The target is LYR motif-containing protein 2 from Agaricomycetes.

Target sequence: MQELTLKHFILKQRVINLYRQAARACRTIPDRQTRRETLSWIRIEFERNRYIHDTAVIEDKLATGIRELRRSLPGMDFTSSSTRR

Starting antibody Fv, each chain numbered sequentially: VH: EVQLLESGGGLVQPGGSLRLSCAASGFTFSKYDMSWVRQAPGKGLEWVSSIESDDGSTYYADSVKGRFTISRDNSKNTLYLQMNSLRAEDTAVYYCARGSIHSLLRTYELDVWGQGTTVTVSS VL: QAVLTQPASLSASPGASASLTCTLRSGLSVSDYMIYWYQQKPGSPPQYLLRYLNAYFKQQGSGVPSRFSGSKDASANAGILLISGLQSEDEADYYCMIGLDDRRVFGGGTKLTVL

Co-folded model of the target and the binder:
Amino acid sequence: MQELTLKHFILKQRVINLYRQAARACRTIPDRQTRRETLSWIRIEFERNRYIHDTAVIEDKLATGIRELRRSLPGMDFTSSSTRR
Amino acid sequence: EVQLLESGGGLVQPGGSLRLSCAASGFTFSKYDMSWVRQAPGKGLEWVSSIESDDGSTYYADSVKGRFTISRDNSKNTLYLQMNSLRAEDTAVYYCARGSIHSLLRTYELDVWGQGTTVTVSS
Amino acid sequence: QAVLTQPASLSASPGASASLTCTLRSGLSVSDYMIYWYQQKPGSPPQYLLRYLNAYFKQQGSGVPSRFSGSKDASANAGILLISGLQSEDEADYYCMIGLDDRRVFGGGTKLTVL
């Protein structure tokens, strides 16, 4: 039996918001096929985590996920985005 | 400085056992997935085993399943590989390697490697 | 059929470029996989170079010079490591790798000789 807490709800919402931010960053990719590849890969990886219920694990994965997306996806960083092309 | 230091290699007869250790320093060990990768003399790299930092899930190459056991002790910043029922084909340099920090975004790089410890299985 | 196939050797001149290929077996599409690259010099452990999904989703390893870069050739179903401005110290073995169902699979490696 899974326990739903306010903390779990807040953390799940933050994960969803991070995914939405990554999806918005992918819109800056000019090539349609490349946009699809990138978003599909990101979505699959986020979905691997949807059954995690340990809030400490979720928090840690969320913090590190923000950092990894910023390192990998240029649209997550306004400064990097403005200096490309 | 991030470091990985392997130990426990040596000469062992077929059917024997060895336990490899890997001492980690310079990073938060408990946040990183860890792997063992081996390289037989004159051959390429072969992934052996990995252990996840988040839930401790373990994975093994088919060639070592049932004989090798990966484990970690986060309080000692140490990774282990228990090798049982050793065979001649297990002769290799065994590398400890740091995986990615666990995150919502699974990546598979092995970004820090130790110098390796040599295991020789021969009569 | 091996999951990843690399040519056994490649030669190139100092100052030139080398293009190292990593071909996925039939049934796997290179567009679905992040390709990881490693350099190994004789007597030393491997060193992580970079990972590459595409031009907009990639990451250089720490301290790895920008003359190392990744790409893909979709028609050949292959990942590519490009090394430009070759230096004598680039003479090494190079391995590609993919993640596959929580496992890691390496290619057989390419020995690059810089003449």
């Amino acid at each position: 039996m899974q326990e739903l807490t306010l903390k779990h709800f807040i953390l799940k919402q933050r994960v969803i918001n991070l995914y939405r931010q990554a999806a918005r960053a992918c819109r800056t990719i000019p090539d349609r096929q490349t946009r699809r590849e990138t978003l599909s890969w990101i979505r699959i990886e986020f979905e691997r985590n949807r059954y995690i219920h340990d809030t400490a694990v979720i928090e840690d994965k969320l913090a590190t996920g923000i950092r990894e997306l910023r390192r990998s996806l240029p649209g997550m960083d306004f400064t990097s985005s403005s200096t490309r092309r | 400085e991030v470091q990985l230091l392997e130990s426990g290699g040596g000469l062992v007869q077929p059917g024997g056992s060895l336990r490899l250790s890997c001492a980690a320093s310079g990073f938060t060990f408990s946040k990183y997935d860890m792997s063992w990768v081996r390289q037989a003399p004159g051959k390429g790299l072969e992934w052996v085993s990995s252990i996840e930092s988040d839930d401790g899930s373990t994975y093994y190459a088919d060639s070592v399943k049932g004989r090798f056991t990966i484990s970690r002790d986060n309080s000692k910043n140490t990774l282990y590989l228990q090798m049982n029922s050793l065979r001649a084909e297990d002769t290799a340099v065994y590398y400890c390697a740091r995986g990615s920090i666990h995150s919502l975004l699974r990546t598979y790089e092995l970004d820090v490697w130790g110098q390796g410890t040599t295991v020789t299985v021969s009569s | 059929q091996a999951v990843l196939t690399q040519p056994a050797s490649l030669s190139a001149s100092p100052g030139a470029s080398a293009s190292l290929t990593c071909t996925l077996r039939s049934g796997l599409s290179v567009s679905d996989y992040m390709i990881y690259w490693y350099q190994q010099k004789p007597g030393s452990p491997p060193q992580y170079l970079l990972r590459y999904l595409n031009a907009y989703f990639k990451q250089q390893g720490s301290g790895v010079p920008s003359r190392f870069s990744g790409s893909k050739d979709a028609s050949a179903n292959a990942g590519i490591l490009l090394i430009s401005g070759l230096q004598s110290e680039d003479e090494a073995d190079y391995y590609c790798m993919i993640g596959l169902d929580d496992r890691r699979v390496f290619g057989g490696g390419t020995k690059l000789t810089v003449l």

Every structure and outcome here is a computational prediction, and none has been confirmed by experiment.

## Trial 1

Q: Heavy L104 sits among target V15, F46, N49, K61 and L62, and light L53 rests on target W41. What does heavy L104I/light L53F do?

A: Computed binding goes up, and both edits are kept. Isoleucine fills the same largely hydrophobic pocket, while phenylalanine touches target E37 as well as W41. A snugger pocket fit or the broader ring could be responsible.

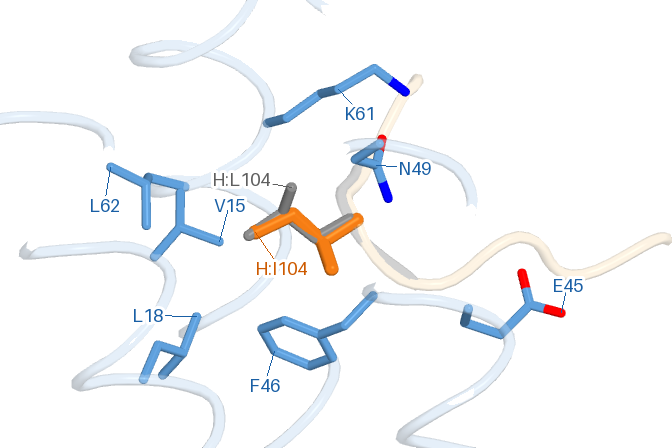
Heavy L104I near target V15, F46 and L62, with the old side chain gray, the new one orange and target residues blue. Each close-up shows one of several predicted models, with close polar atoms joined by dashes; the text counts only contacts that most of the models share.

## Trial 2

Q: Heavy K31 forms a salt bridge with target D60, and heavy I101 touches target T64. How does heavy K31Q/I101L fare?

A: It scores level with the best design so far and is set aside. Leucine still meets T64, while glutamine finds no lasting partner, so the salt bridge seems to contribute little.

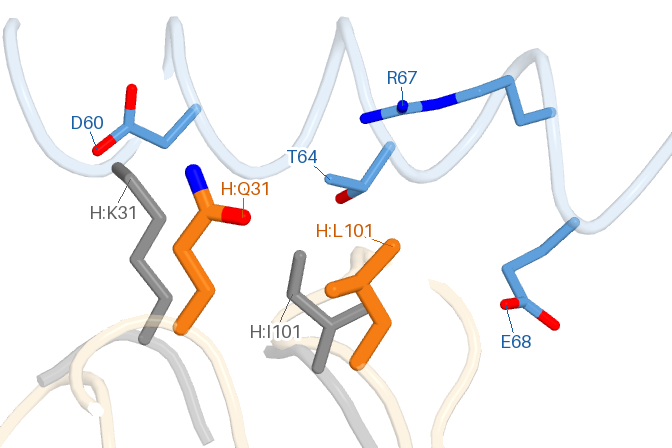
Heavy K31Q/I101L with target D60 and T64.

## Trial 3

Q: Light R51, in the framework, pairs with target E68 and hydrogen-bonds to target S72. Light Y56 lies against target I29, P30 and P74. What follows from light R51S/Y56K?

A: The predicted loss is large, and neither edit is kept. The binder cannot be placed reliably, so its new contacts are unknown. A charge replacing a ring beside nonpolar residues is a plausible cause, though losing the arginine may also matter.

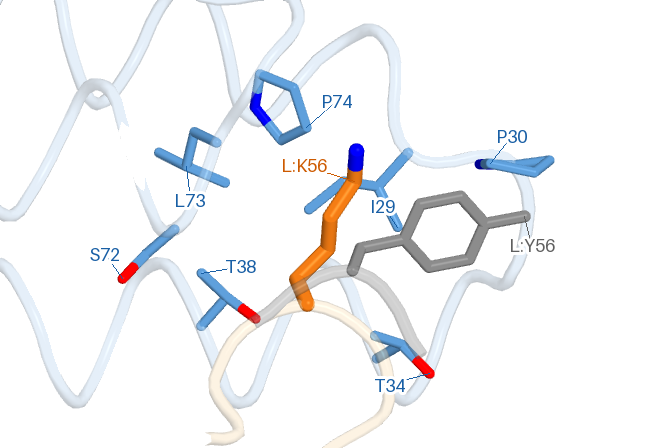
Light Y56K with target I29, P30 and P74.

## Trial 4

Q: Heavy R106 hydrogen-bonds to target E45 through backbone and leans on the similarly charged target R48. Does heavy R106H matter?

A: Computed binding is about unchanged, so arginine stays. Histidine preserves the backbone bond and leaves R48. Any relief from repulsion may be offset by lost packing.

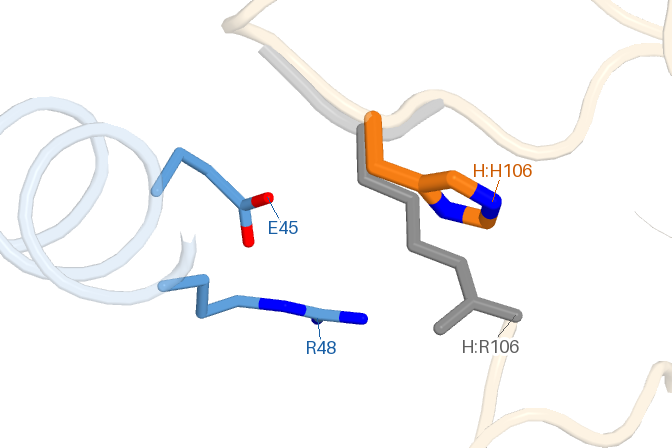
Heavy R106H with target E45 and R48.

## Trial 5

Q: Heavy I104 occupies the pocket lined by target V15, F46 and L62, while light S31 only grazes target E37. What about heavy I104N/light S31H?

A: This is a far poorer predicted binder, and it is dropped. No dependable arrangement of the complex emerges. The cost of burying a polar amide in a greasy pocket is the likelier explanation, but the histidine is not tested separately.

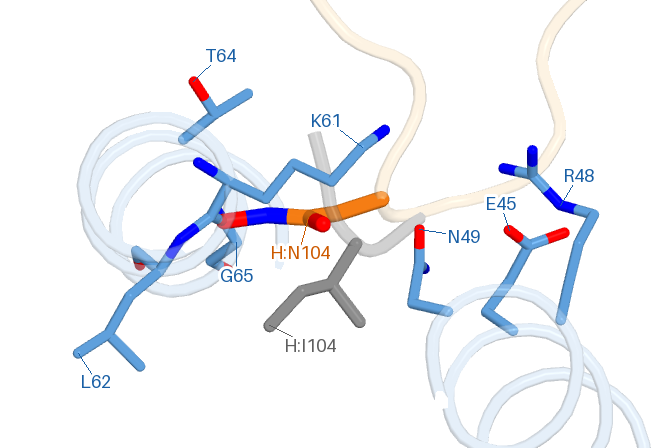
Heavy I104N with target N49, K61 and L62.

## Trial 6

Q: In CDR-H3, heavy H102 contacts target K61 and makes a backbone hydrogen bond to target T64. What happens with heavy H102P?

A: It scores far above the best design so far and is carried forward. Proline still touches K61, though the T64 bond is absent here. Heavy D54 now meets target V57, and light S31 settles against target E37. These small shifts hardly explain the gain; proline may steady the loop in a shape that suits the site.

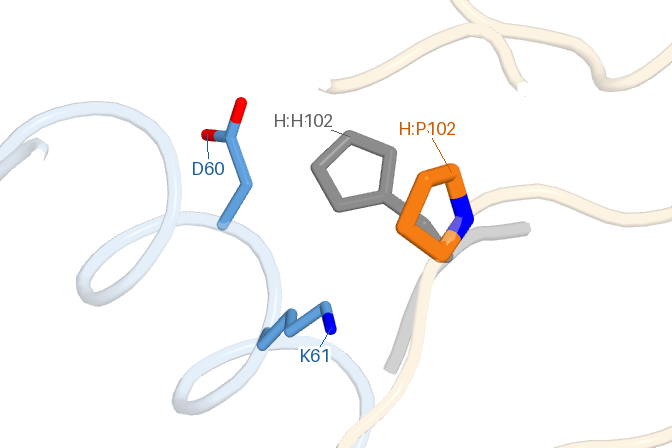
Heavy H102P with target D60 and K61.

## Trial 7

Q: Heavy L105 nestles among target W41, I42, E45, F46 and L69. How does heavy L105H compare?

A: Computed binding goes down sharply, so leucine remains. Histidine keeps W41, E45 and L69 and reaches target E68, but loses I42 and F46. Its polar ring probably fits this hydrophobic surface less well.

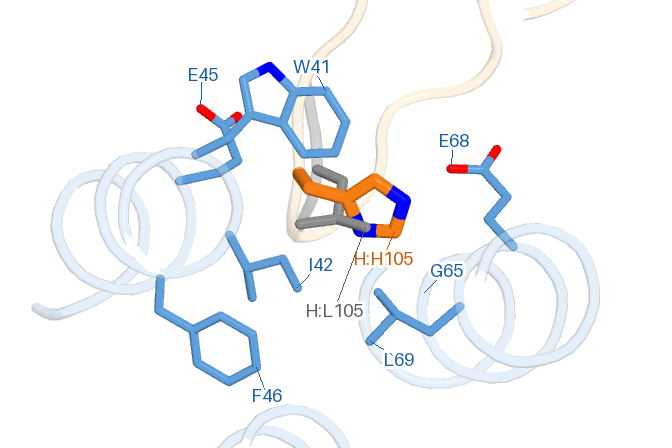
Heavy L105H with target W41, I42, F46 and L69.

## Trial 8

Q: Heavy D54 touches target V57 and forms a salt bridge with target K61. Heavy I104 contacts target V15, F46, K61 and L62. What does heavy D54S/I104M bring?

A: It brings a large predicted loss and is discarded. Serine has no steady hold on the target, while methionine retains the pocket contacts. The missing aspartate contacts, methionine's greater flexibility or both could be to blame.

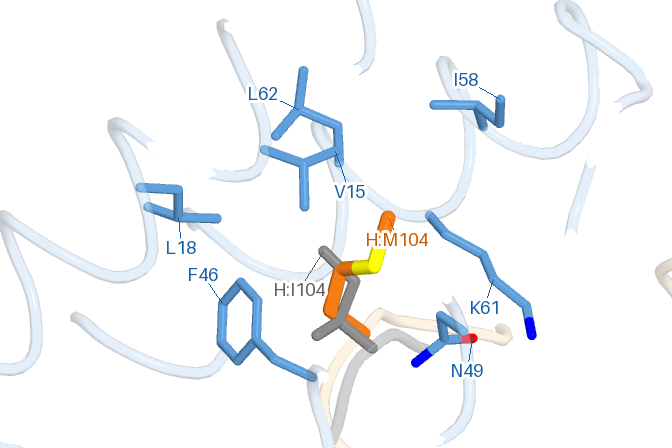
Heavy I104M with target V15, F46, K61 and L62.

## Trial 9

Q: Heavy I104 lies in its pocket by target F46, and heavy R106 meets target E45 and R48. Where does heavy I104D/R106N rank?

A: Far below the best design so far by the score, so it is not retained. The modelled complex is too uncertain to read for contacts. Burying a negative charge at heavy 104 is probably costly, although the asparagine may contribute.

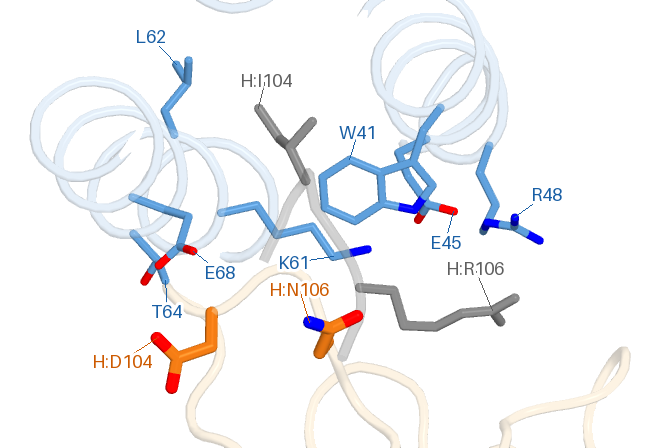
Heavy I104D/R106N laid onto the earlier design's pose, with target E45, R48, K61 and L62.

## Trial 10

Q: Light D32 has no stable target contact, and light R51 now sits near the like charge of target R71. What is the effect of light D32K/R51H?

A: The result is a better predicted binder, and both edits are adopted. Neither new residue touches the target consistently, but heavy P102 gains a backbone hydrogen bond to target T64. Less repulsion from R71 is one possible reason; a longer-range effect of the charge reversal at light 32 is another.

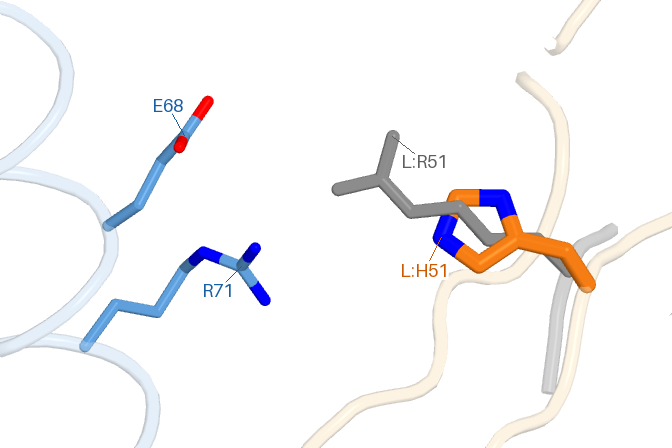
Light R51H with target E68 and R71.

## Trial 11

Q: Light S31, in CDR-L1, rests against target E37. Does light S31G change anything?

A: There is no clear predicted gain or loss, and serine stays. Glycine only brushes E37, while heavy L105 picks up target I42. The serine side chain appears dispensable.

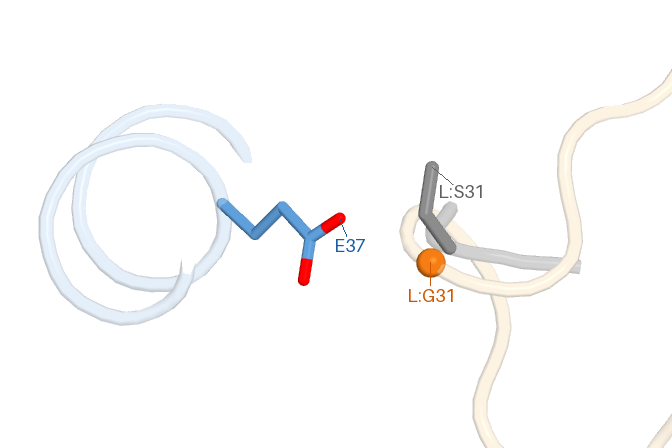
Light S31G with target E37.

## Trial 12

Q: Heavy D33, in CDR-H1, makes no regular contact with the target. How does heavy D33Y score?

A: About the same as the best design so far, so it is left out. Tyrosine does not engage the target either, which likely explains why the change in size and charge matters so little.

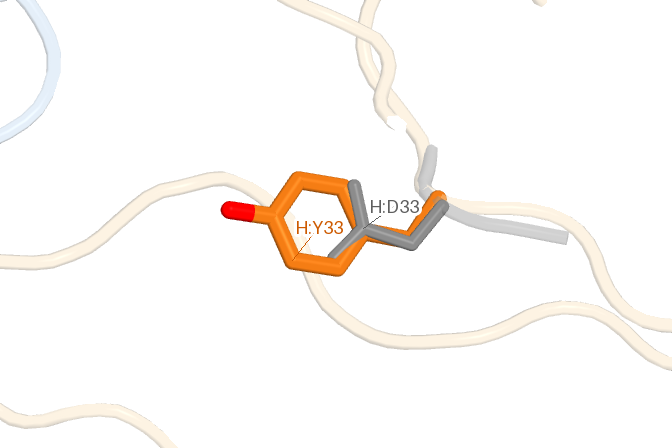
Heavy D33Y, with no target residue close enough to draw.

## Trial 13

Q: Light S31 touches target E37, and light Y56 in CDR-L2 spreads across target I29, T34, L73 and P74. What comes of light S31G/Y56N?

A: The pair is far inferior by the score and is rejected. The binder shifts position, glycine leaves E37, and asparagine merely skims target S72. Since light S31G alone is neutral, Y56N is the likely cause: a small amide presumably cannot replace a ring on this mostly nonpolar patch.

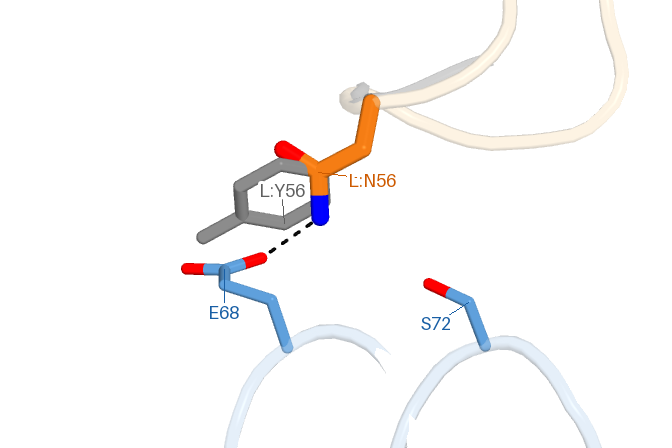
Light Y56N with target E68 and S72, the old binder laid onto the new pose.

## Trial 14

Q: Heavy D54, in CDR-H2, contacts target V57 and pairs with the charge of target K61. What does heavy D54Y do?

A: Computed binding holds about steady, and aspartate is retained. Tyrosine lies against both V57 and K61, suggesting that packing can stand in for the salt bridge.

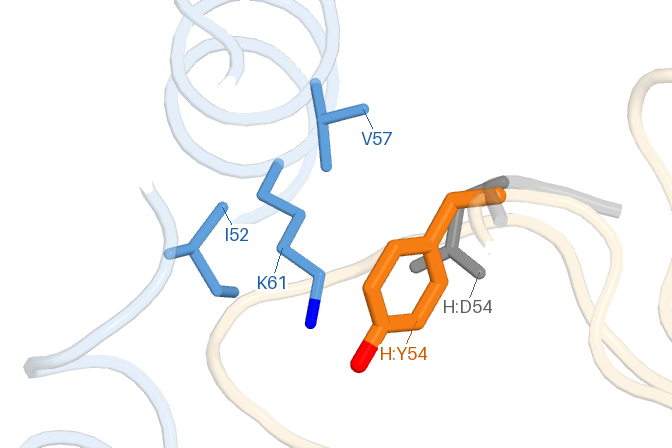
Heavy D54Y with target I52, V57 and K61.

## Trial 15

Q: Heavy S103 touches target T64 and hydrogen-bonds to target E68. How does heavy S103Y turn out?

A: It scores below the best design so far and is not kept. Tyrosine covers target T64, G65 and E68 without that hydrogen bond. Heavy P102 also loses target K61, and heavy I104 loses target V15, so the bulk may be unseating its neighbors.

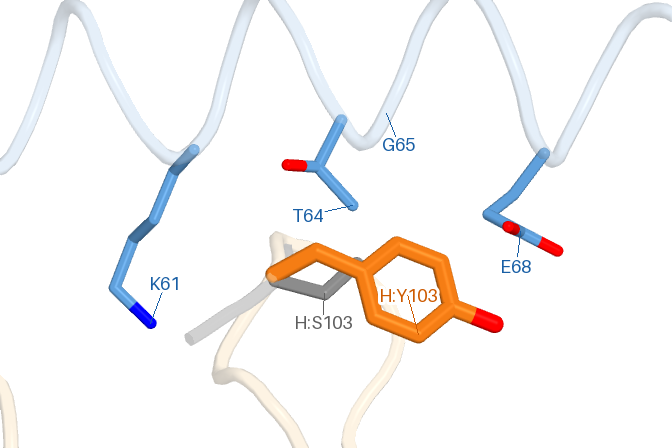
Heavy S103Y with target T64, G65 and E68.

## Trial 16

Q: Heavy S103 meets target T64 and E68, while light F57 sits among target T38, W41, I42, L69, S72 and L73. What happens with heavy S103Y/light F57T?

A: Computed binding goes down steeply, and both edits are dropped. Tyrosine hydrogen-bonds to target R71, but threonine reaches only W41 and L73. The loss exceeds that of heavy S103Y alone, suggesting that the phenylalanine's broad hydrophobic contact matters.

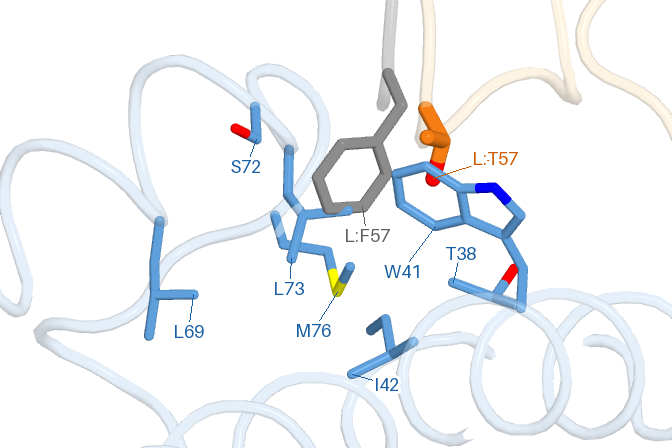
Light F57T with target W41, I42, L69 and L73.

## The best design and what it teaches

The best design overall carries heavy H102P/L104I and light D32K/R51H/L53F. It scores far above the start, and its interface is predicted with confidence.

Final sequence: VH: EVQLLESGGGLVQPGGSLRLSCAASGFTFSKYDMSWVRQAPGKGLEWVSSIESDDGSTYYADSVKGRFTISRDNSKNTLYLQMNSLRAEDTAVYYCARGSIPSILRTYELDVWGQGTTVTVSS VL: QAVLTQPASLSASPGASASLTCTLRSGLSVSKYMIYWYQQKPGSPPQYLLHYFNAYFKQQGSGVPSRFSGSKDASANAGILLISGLQSEDEADYYCMIGLDDRRVFGGGTKLTVL

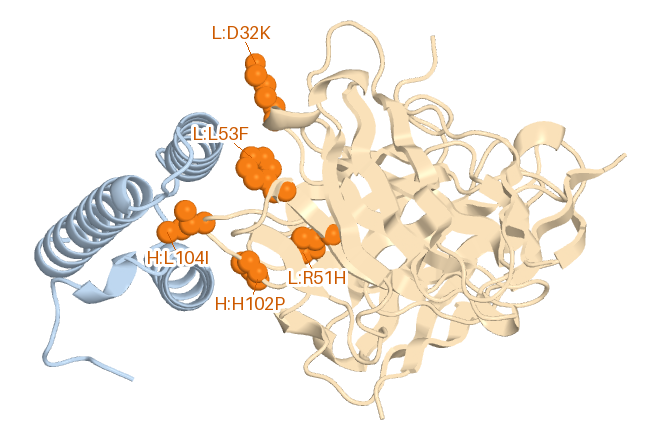
The whole final complex, with the target pale blue, the binder pale orange and side chains that differ from the start as orange spheres.

The predictions favor a hydrophobic interface carried by CDR-H3 and CDR-L2. In the heavy chain, that means branched aliphatic side chains: I104 in the pocket of target V15, F46 and L62, and L105 against target W41, F46 and L69. Just before them, proline suits heavy 102, and a small serine at heavy 103 can bond to target E68. Heavy 54 accepts aspartate or tyrosine, both of which reach target V57 and K61.

In the light chain, the predictions favor aromatic rings: Y56 by target I29 and P74, and F57 by target W41, I42 and L73. Light F53, H51 and K32 belong to favorable pairs of edits, so their separate worth is unknown.

The changes to avoid, as modelled, are polar or charged residues at heavy 104 and 105, bulk at heavy 103, and removal of the rings at light 56 and 57, though the evidence for heavy 104 comes only from paired edits. The edits tried at heavy 31, 33, 101 and 106, and glycine at light 31, make little predicted difference when the rest of the interface is left intact.